A tryptophan on a strand of the Erythrobacter antibiotic biosynthesis monooxygenase marks the site addressed here, with a glutamate beside it and several leucines nearby. The binder is a 126-residue nanobody. All structures and binding effects below are computed, not measured.

Target sequence: MIARVWNGRTNAAQADAYRTLLTETIMPGIAARGIEGYLGYELWERDAPDGGTVFTTVLRFSDEAAIEGFVGKDRTRANLPDAALKLLTEWDTQAVHYSVTRAFE

Starting nanobody: EVQLVESGGGLVQAGDSLRLSCTASGRTSDIQSTAWFRQAPGKEREFVSVIRWIDDDTDYADSVRGRFSISADSAKNTVYLQMNSLKPEDTAVYYCAVSLWGRSLEVVKSGKDLHWGQGTQVTVSS

Modelled complex:
Amino acid sequence: MIARVWNGRTNAAQADAYRTLLTETIMPGIAARGIEGYLGYELWERDAPDGGTVFTTVLRFSDEAAIEGFVGKDRTRANLPDAALKLLTEWDTQAVHYSVTRAFE
Amino acid sequence: EVQLVESGGGLVQAGDSLRLSCTASGRTSDIQSTAWFRQAPGKEREFVSVIRWIDDDTDYADSVRGRFSISADSAKNTVYLQMNSLKPEDTAVYYCAVSLWGRSLEVVKSGKDLHWGQGTQVTVSS
Repeated sequence: MIARVWNGRTNAAQADAYRTLLTETIMPGIAARGIEGYLGYELWERDAPDGGTVFTTVLRFSDEAAIEGFVGKDRTRANLPDAALKLLTEWDTQAVHYSVTRAFE
Repeated sequence: EVQLVESGGGLVQAGDSLRLSCTASGRTSDIQSTAWFRQAPGKEREFVSVIRWIDDDTDYADSVRGRFSISADSAKNTVYLQMNSLKPEDTAVYYCAVSLWGRSLEVVKSGKDLHWGQGTQVTVSS
């Protein structure tokens, strides 16, 4: 099992809009693609020093082939819809992948 | 280790056009945005124009909007600033700068944490 981690940051004014975009549009749209081996996501939030919010999406995949089904052969390529670019002040240019060796159940 | 070389500056008359070029070398695949700033003698460096490579989104300072146009040629790692209808007030050293981070155009316009070229002089005589 692989965790794919990606960070995006908003200012304070755009945080609620970005959270809504992620949870109501972007992530449901990814799930609706029916990607074999996509296992779901978590959304993590923390405060940024300047009053903004850092949003971390942690997507889980069964293997690397599932990740390629999501973003193609360039597995670290960010999946950045235009609507997200309008709300984010900073973001990861590449996603980072972790092998998950132990997890809570 | 991104290096930037500006070119195309010079002395022109008011109403003339110039095209500045910014060519990047080194780790150019990391470049996310390219911007132009300018600094006139005795003044602070000010934002002129920006282009974001992922979506070609652009912005301009109000003082140049409608006269200046920014464009990119990714095959040549080059960004151009077309400057039309030049005024004496456009006289400055023009700097190319790049962001190696995913950032909104507003954050890039602030000029923080950019990688800068050496600058090219533009002089507009009346």

Numbering runs sequentially along each chain, not by an antibody scheme. At the start, the binder's CDR3 lies along target strand residues T89, E90 and W91, CDR2 meets the target's W91, L80 and L85, and CDR1 reaches its T93. Every replacement is in the binder, and each variant is compared with the parent sequence, the best design up to that point.

R103G+S104T replaces an arginine that forms a salt bridge with target E90 and a serine that rests against target T89, hydrogen-bonding to it backbone to backbone. Set against the parent sequence, its predicted binding is far inferior. No reliable bound arrangement emerges. Lost charge, a looser backbone or threonine's branching could each contribute.

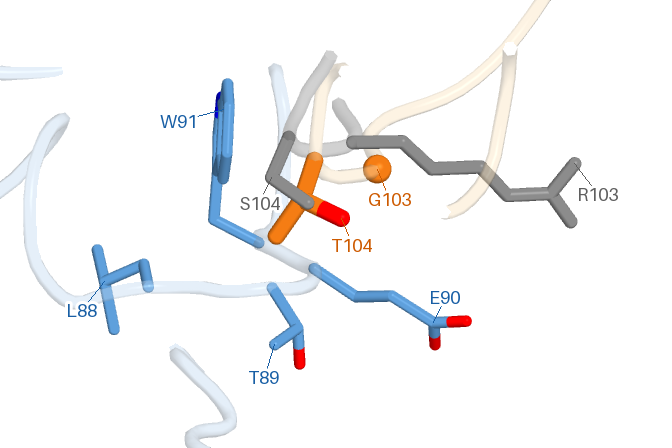
Binder R103G+S104T is overlaid on the parent's pose near target T89 and E90, with old side chains gray, new ones orange and target residues blue. Throughout, dashed lines are the polar contacts of just the one model drawn; the text goes by what most predictions agree on, which may be fewer bonds.

R103K+S104G alters the same partners of target E90 and T89. In the model, it seems to hurt binding badly. The nanobody cannot be placed with confidence, so keeping a positive charge at 103 appears insufficient when 104 becomes a flexible glycine.

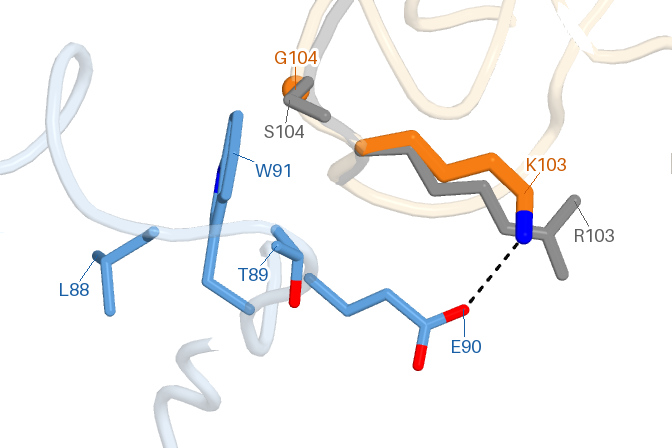
Binder R103K+S104G is shown with target L88, T89, E90 and W91.

W101R replaces a CDR3 tryptophan that only grazes target T93. The computed result is tighter binding. R101 forms a salt bridge with target E90, while binder I54 loses its packing against target L80. Trading a little-used ring for a complementary charge probably explains the gain. W101R is carried forward, and in this new parent binder R103 has only slight contact with the target.

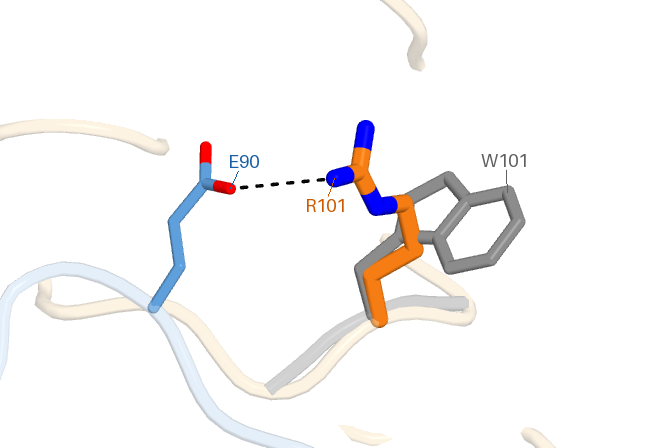
Binder W101R is shown with target E90.

D55N+S104N changes a CDR2 aspartate that now just brushes target L85, along with the serine bonded to target T89. The pair is predicted to reduce affinity. N104 keeps the serine's contacts, and N55 lightly touches target D82 and L85. Binder R103 regains its salt bridge to target E90, but binder R52 comes off target W91, a loss that may outweigh it.

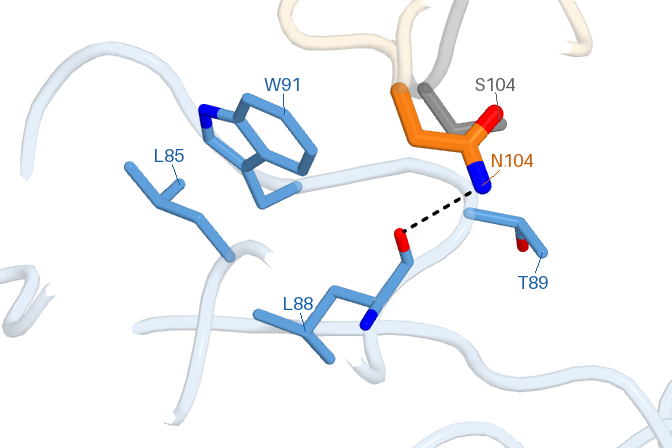
Binder S104N is shown with target L85, L88, T89 and W91.

Q32Y+D55L replaces the CDR1 glutamine resting on target T93 and the aspartate at the edge of target L85. Modelled binding falls far below that of the parent sequence. No dependable pose is found. Tyrosine may be too large beside T93, or leucine may suit position 55 poorly.

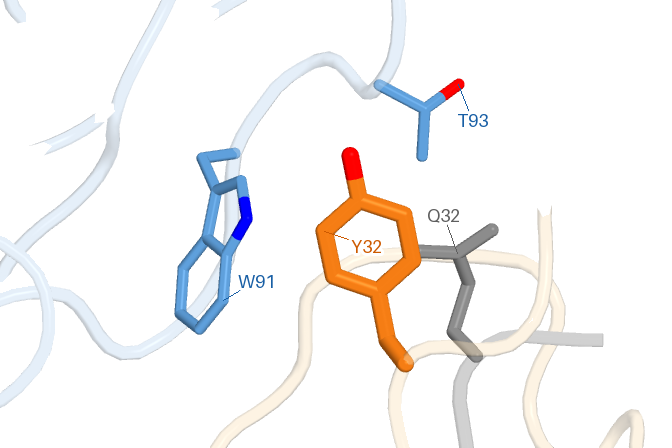
Binder Q32Y is shown with target W91 and T93.

I54Y+G102W puts aromatic rings in place of a CDR2 isoleucine that skims target L85 and a CDR3 glycine whose backbone hydrogen-bonds to that of target W91. The prediction suggests severe harm to binding. The complex has no well-defined arrangement, plausibly because a large ring at 102 keeps the backbones apart, although Y54 may share the blame.

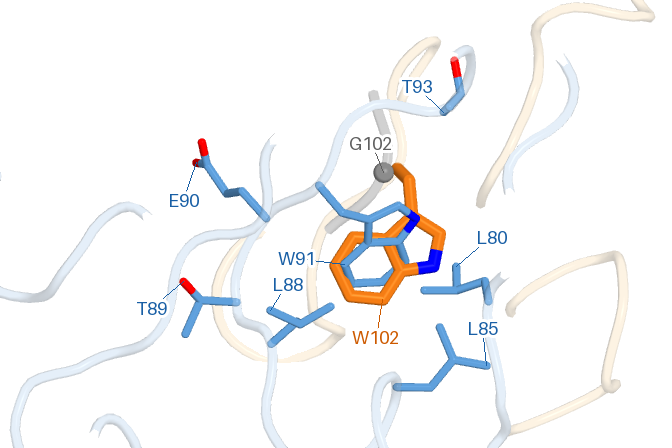
Binder G102W is overlaid on the parent's pose among target residues including E90, W91 and T93.

G102I changes only the glycine paired with target W91. Computed binding is much weaker. With no trustworthy pose after this single replacement, the likely reading is that the position needs glycine's small size or its unusual backbone freedom.

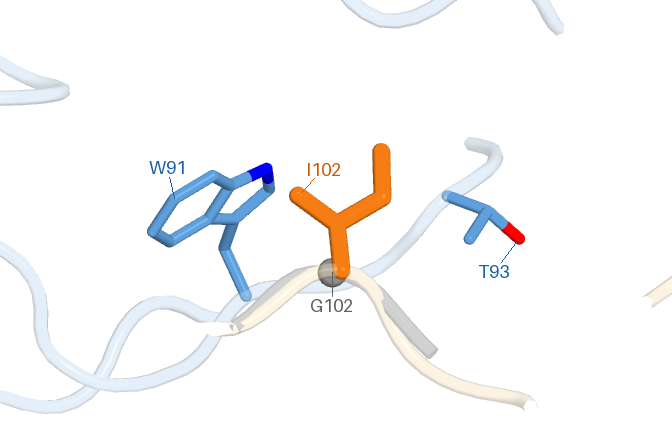
Binder G102I is shown with target W91 and T93.

R52L+R103V replaces the CDR2 arginine lying against target W91 and the CDR3 arginine in faint contact with target T89, E90 and W91. This is predicted to be an affinity-enhancing change. L52 packs against W91, and V103 against E90. Leucine plausibly suits the indole ring, and valine may suffice now that binder R101 supplies the charge, though neither effect is isolated. Both replacements join the parent sequence.

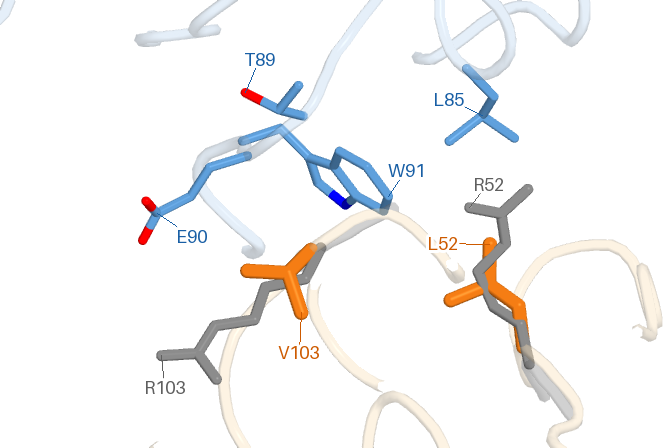
Binder R52L+R103V is shown with target L85, T89, E90 and W91.

L52Q+V107R exchanges the leucine on target W91 and a CDR3 valine that scarcely reaches target T89. Compared with the parent sequence, its predicted binding is much poorer. The model settles on no clear pose. A polar amide may cover the tryptophan less well, and the long, charged R107 could also interfere.

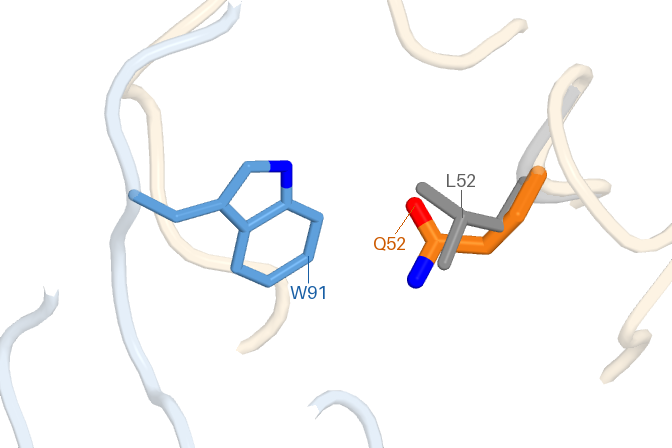
Binder L52Q is overlaid on the parent's pose beside target W91.

L52F+D55L changes that same leucine on target W91 and the aspartate, which in this parent sits near the like charge of target D82. The pair seems very damaging to modelled binding. Placement becomes uncertain, so any relief of repulsion is apparently outweighed, whether by phenylalanine's bulk or by leucine at 55.

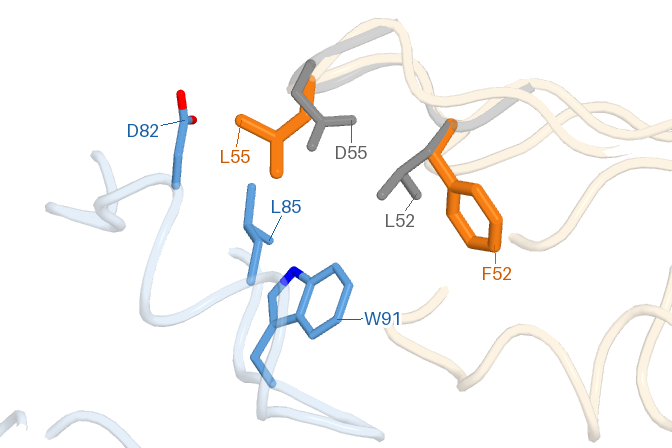
Binder L52F+D55L is overlaid on the parent's pose with target D82, L85 and W91.

I54P+G102I replaces the isoleucine now packed against target L85 and the glycine bonded to target W91. The calculation gives far weaker binding. No convincing complex forms. G102I already did this alone in an earlier parent, so little can be learned about the proline.

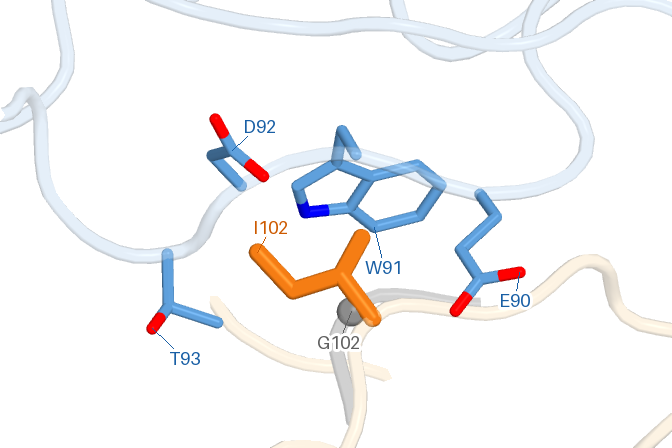
Binder G102I is overlaid on the parent's pose with target E90, W91, D92 and T93.

R101I puts a branched hydrocarbon in place of the arginine paired with target E90. It is predicted to reduce affinity sharply. The pose is no longer reliable. Isoleucine cannot make the salt bridge, which supports the view that the earlier gain came from arginine's charge and not merely from removing tryptophan.

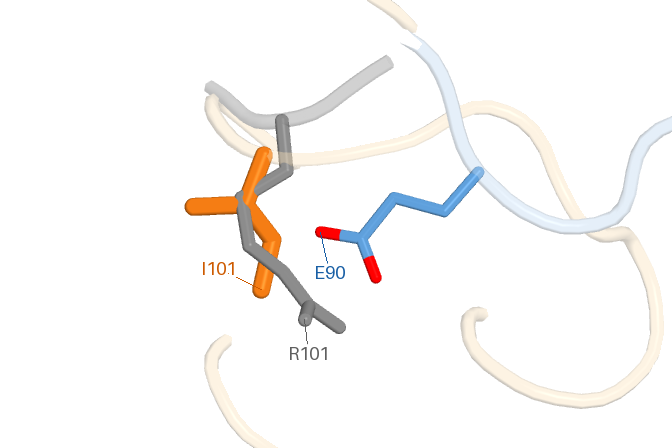
Binder R101I is overlaid on the parent's pose beside target E90.

G102Y places a phenol ring on the residue whose backbone pairs with target W91. Against the parent sequence, computed binding is far inferior. Again there is no credible pose, and a flat ring seems no easier to accommodate here than a branched chain.

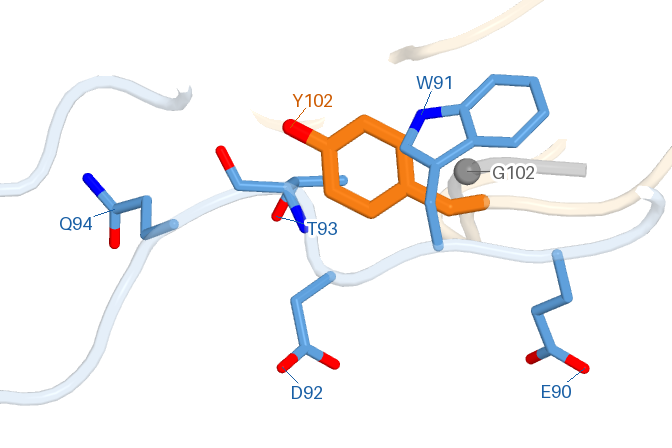
Binder G102Y is overlaid on the parent's pose along target E90 through Q94.

L100T+V103R changes a CDR3 leucine with no consistent target contact and the valine against target E90. It appears to hurt predicted binding greatly. R103 makes a salt bridge with E90, T100 remains without a steady partner, and binder L52 loses its hold on target W91. As with D55N+S104N, a bridge from 103 coincides with lost tryptophan packing, which suggests a poor trade. T100 might also disturb the loop from within.

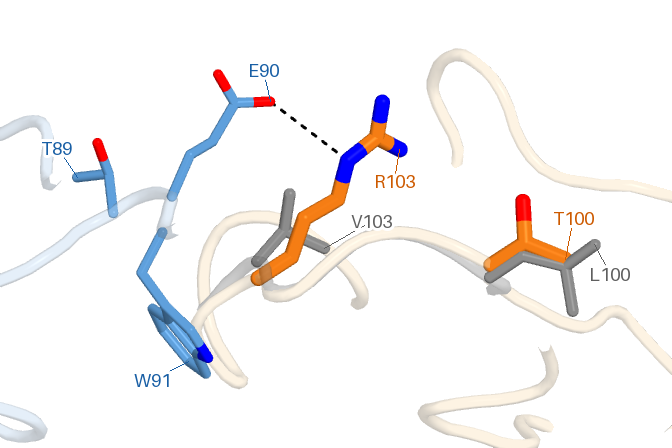
Binder L100T+V103R is shown with target T89, E90 and W91.

G102I+V103T replaces the glycine bonded to target W91 and the valine touching target E90. Binding is computed to be much weaker. The nanobody finds no definite position, as in every variant with a side chain at 102, so threonine's own effect stays hidden.

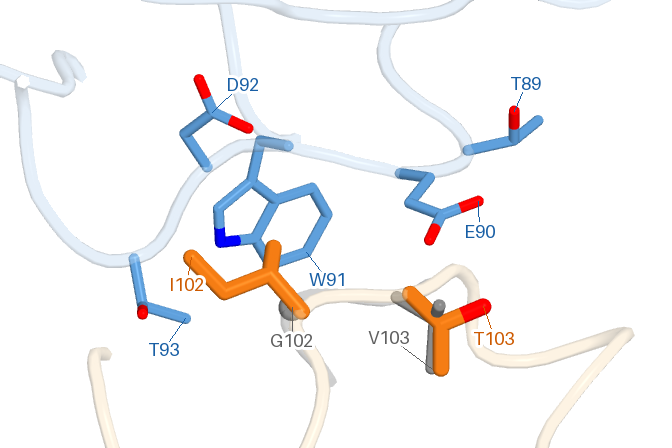
Binder G102I+V103T is overlaid on the parent's pose along target T89 through T93.

S104R lengthens the residue that leans on target T89 and bonds to its backbone. The model treats this as an affinity-reducing change. R104 keeps the hydrogen bond and spreads over target L88, T89 and W91, while binder D55 is no longer close to target D82. These contacts look favorable and do not explain the result.

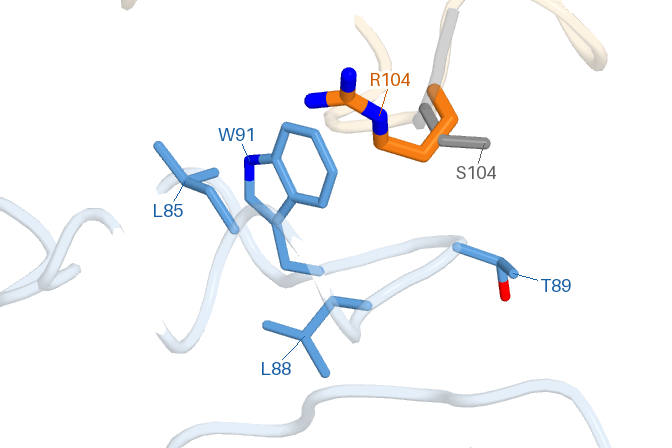
Binder S104R is shown with target L85, L88, T89 and W91.

D55N+S104N recurs, now in a parent carrying L52 and V103, where the aspartate lies near target D82 and the serine still pairs with target T89. Set against this parent sequence, its predicted binding is superior. N55 packs against target L85 without the like-charge encounter, and N104 preserves both the packing and the backbone bond at T89. Relief of repulsion is a plausible cause, since the earlier parent showed no such encounter to relieve, but the two replacements are not separated. Both are kept.

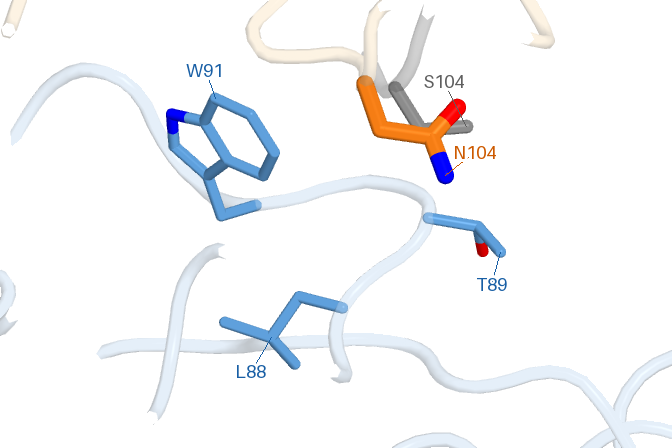
Binder S104N is shown with target L88, T89 and W91.

The best design overall is R52L+D55N+W101R+R103V+S104N. It is predicted to bind far better than the starting nanobody, with moderate confidence in the modelled interface.

Final sequence: EVQLVESGGGLVQAGDSLRLSCTASGRTSDIQSTAWFRQAPGKEREFVSVILWINDDTDYADSVRGRFSISADSAKNTVYLQMNSLKPEDTAVYYCAVSLRGVNLEVVKSGKDLHWGQGTQVTVSS

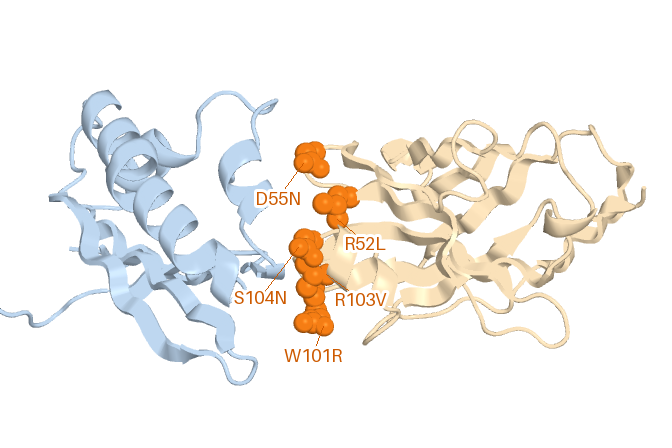
The whole final complex is shown with the target pale blue, the binder pale orange and side chains that differ from the start as orange spheres.

The predictions favor a binder whose CDR3 backbone pairs with the target strand, position 102 with W91 and position 104 with T89. That means glycine at 102 and a modest polar residue, serine or asparagine, at 104. Target E90 is best served by a salt bridge from arginine at 101, with a compact valine packed alongside at 103. Around this core, the favored binder has leucine at 52 on target W91, isoleucine at 54 against target L80 and L85, neutral asparagine at 55 on target L85, and glutamine at 32 on target T93. Support for these outer positions and for 103 is less direct, because they change only in pairs.

The predictions argue against bulk at 102, loss of the charge at 101 and arginine at 104. More tentatively, they disfavor glutamine or phenylalanine at 52, leucine at 55, and any added salt bridge to target E90 that comes at the expense of packing on target W91.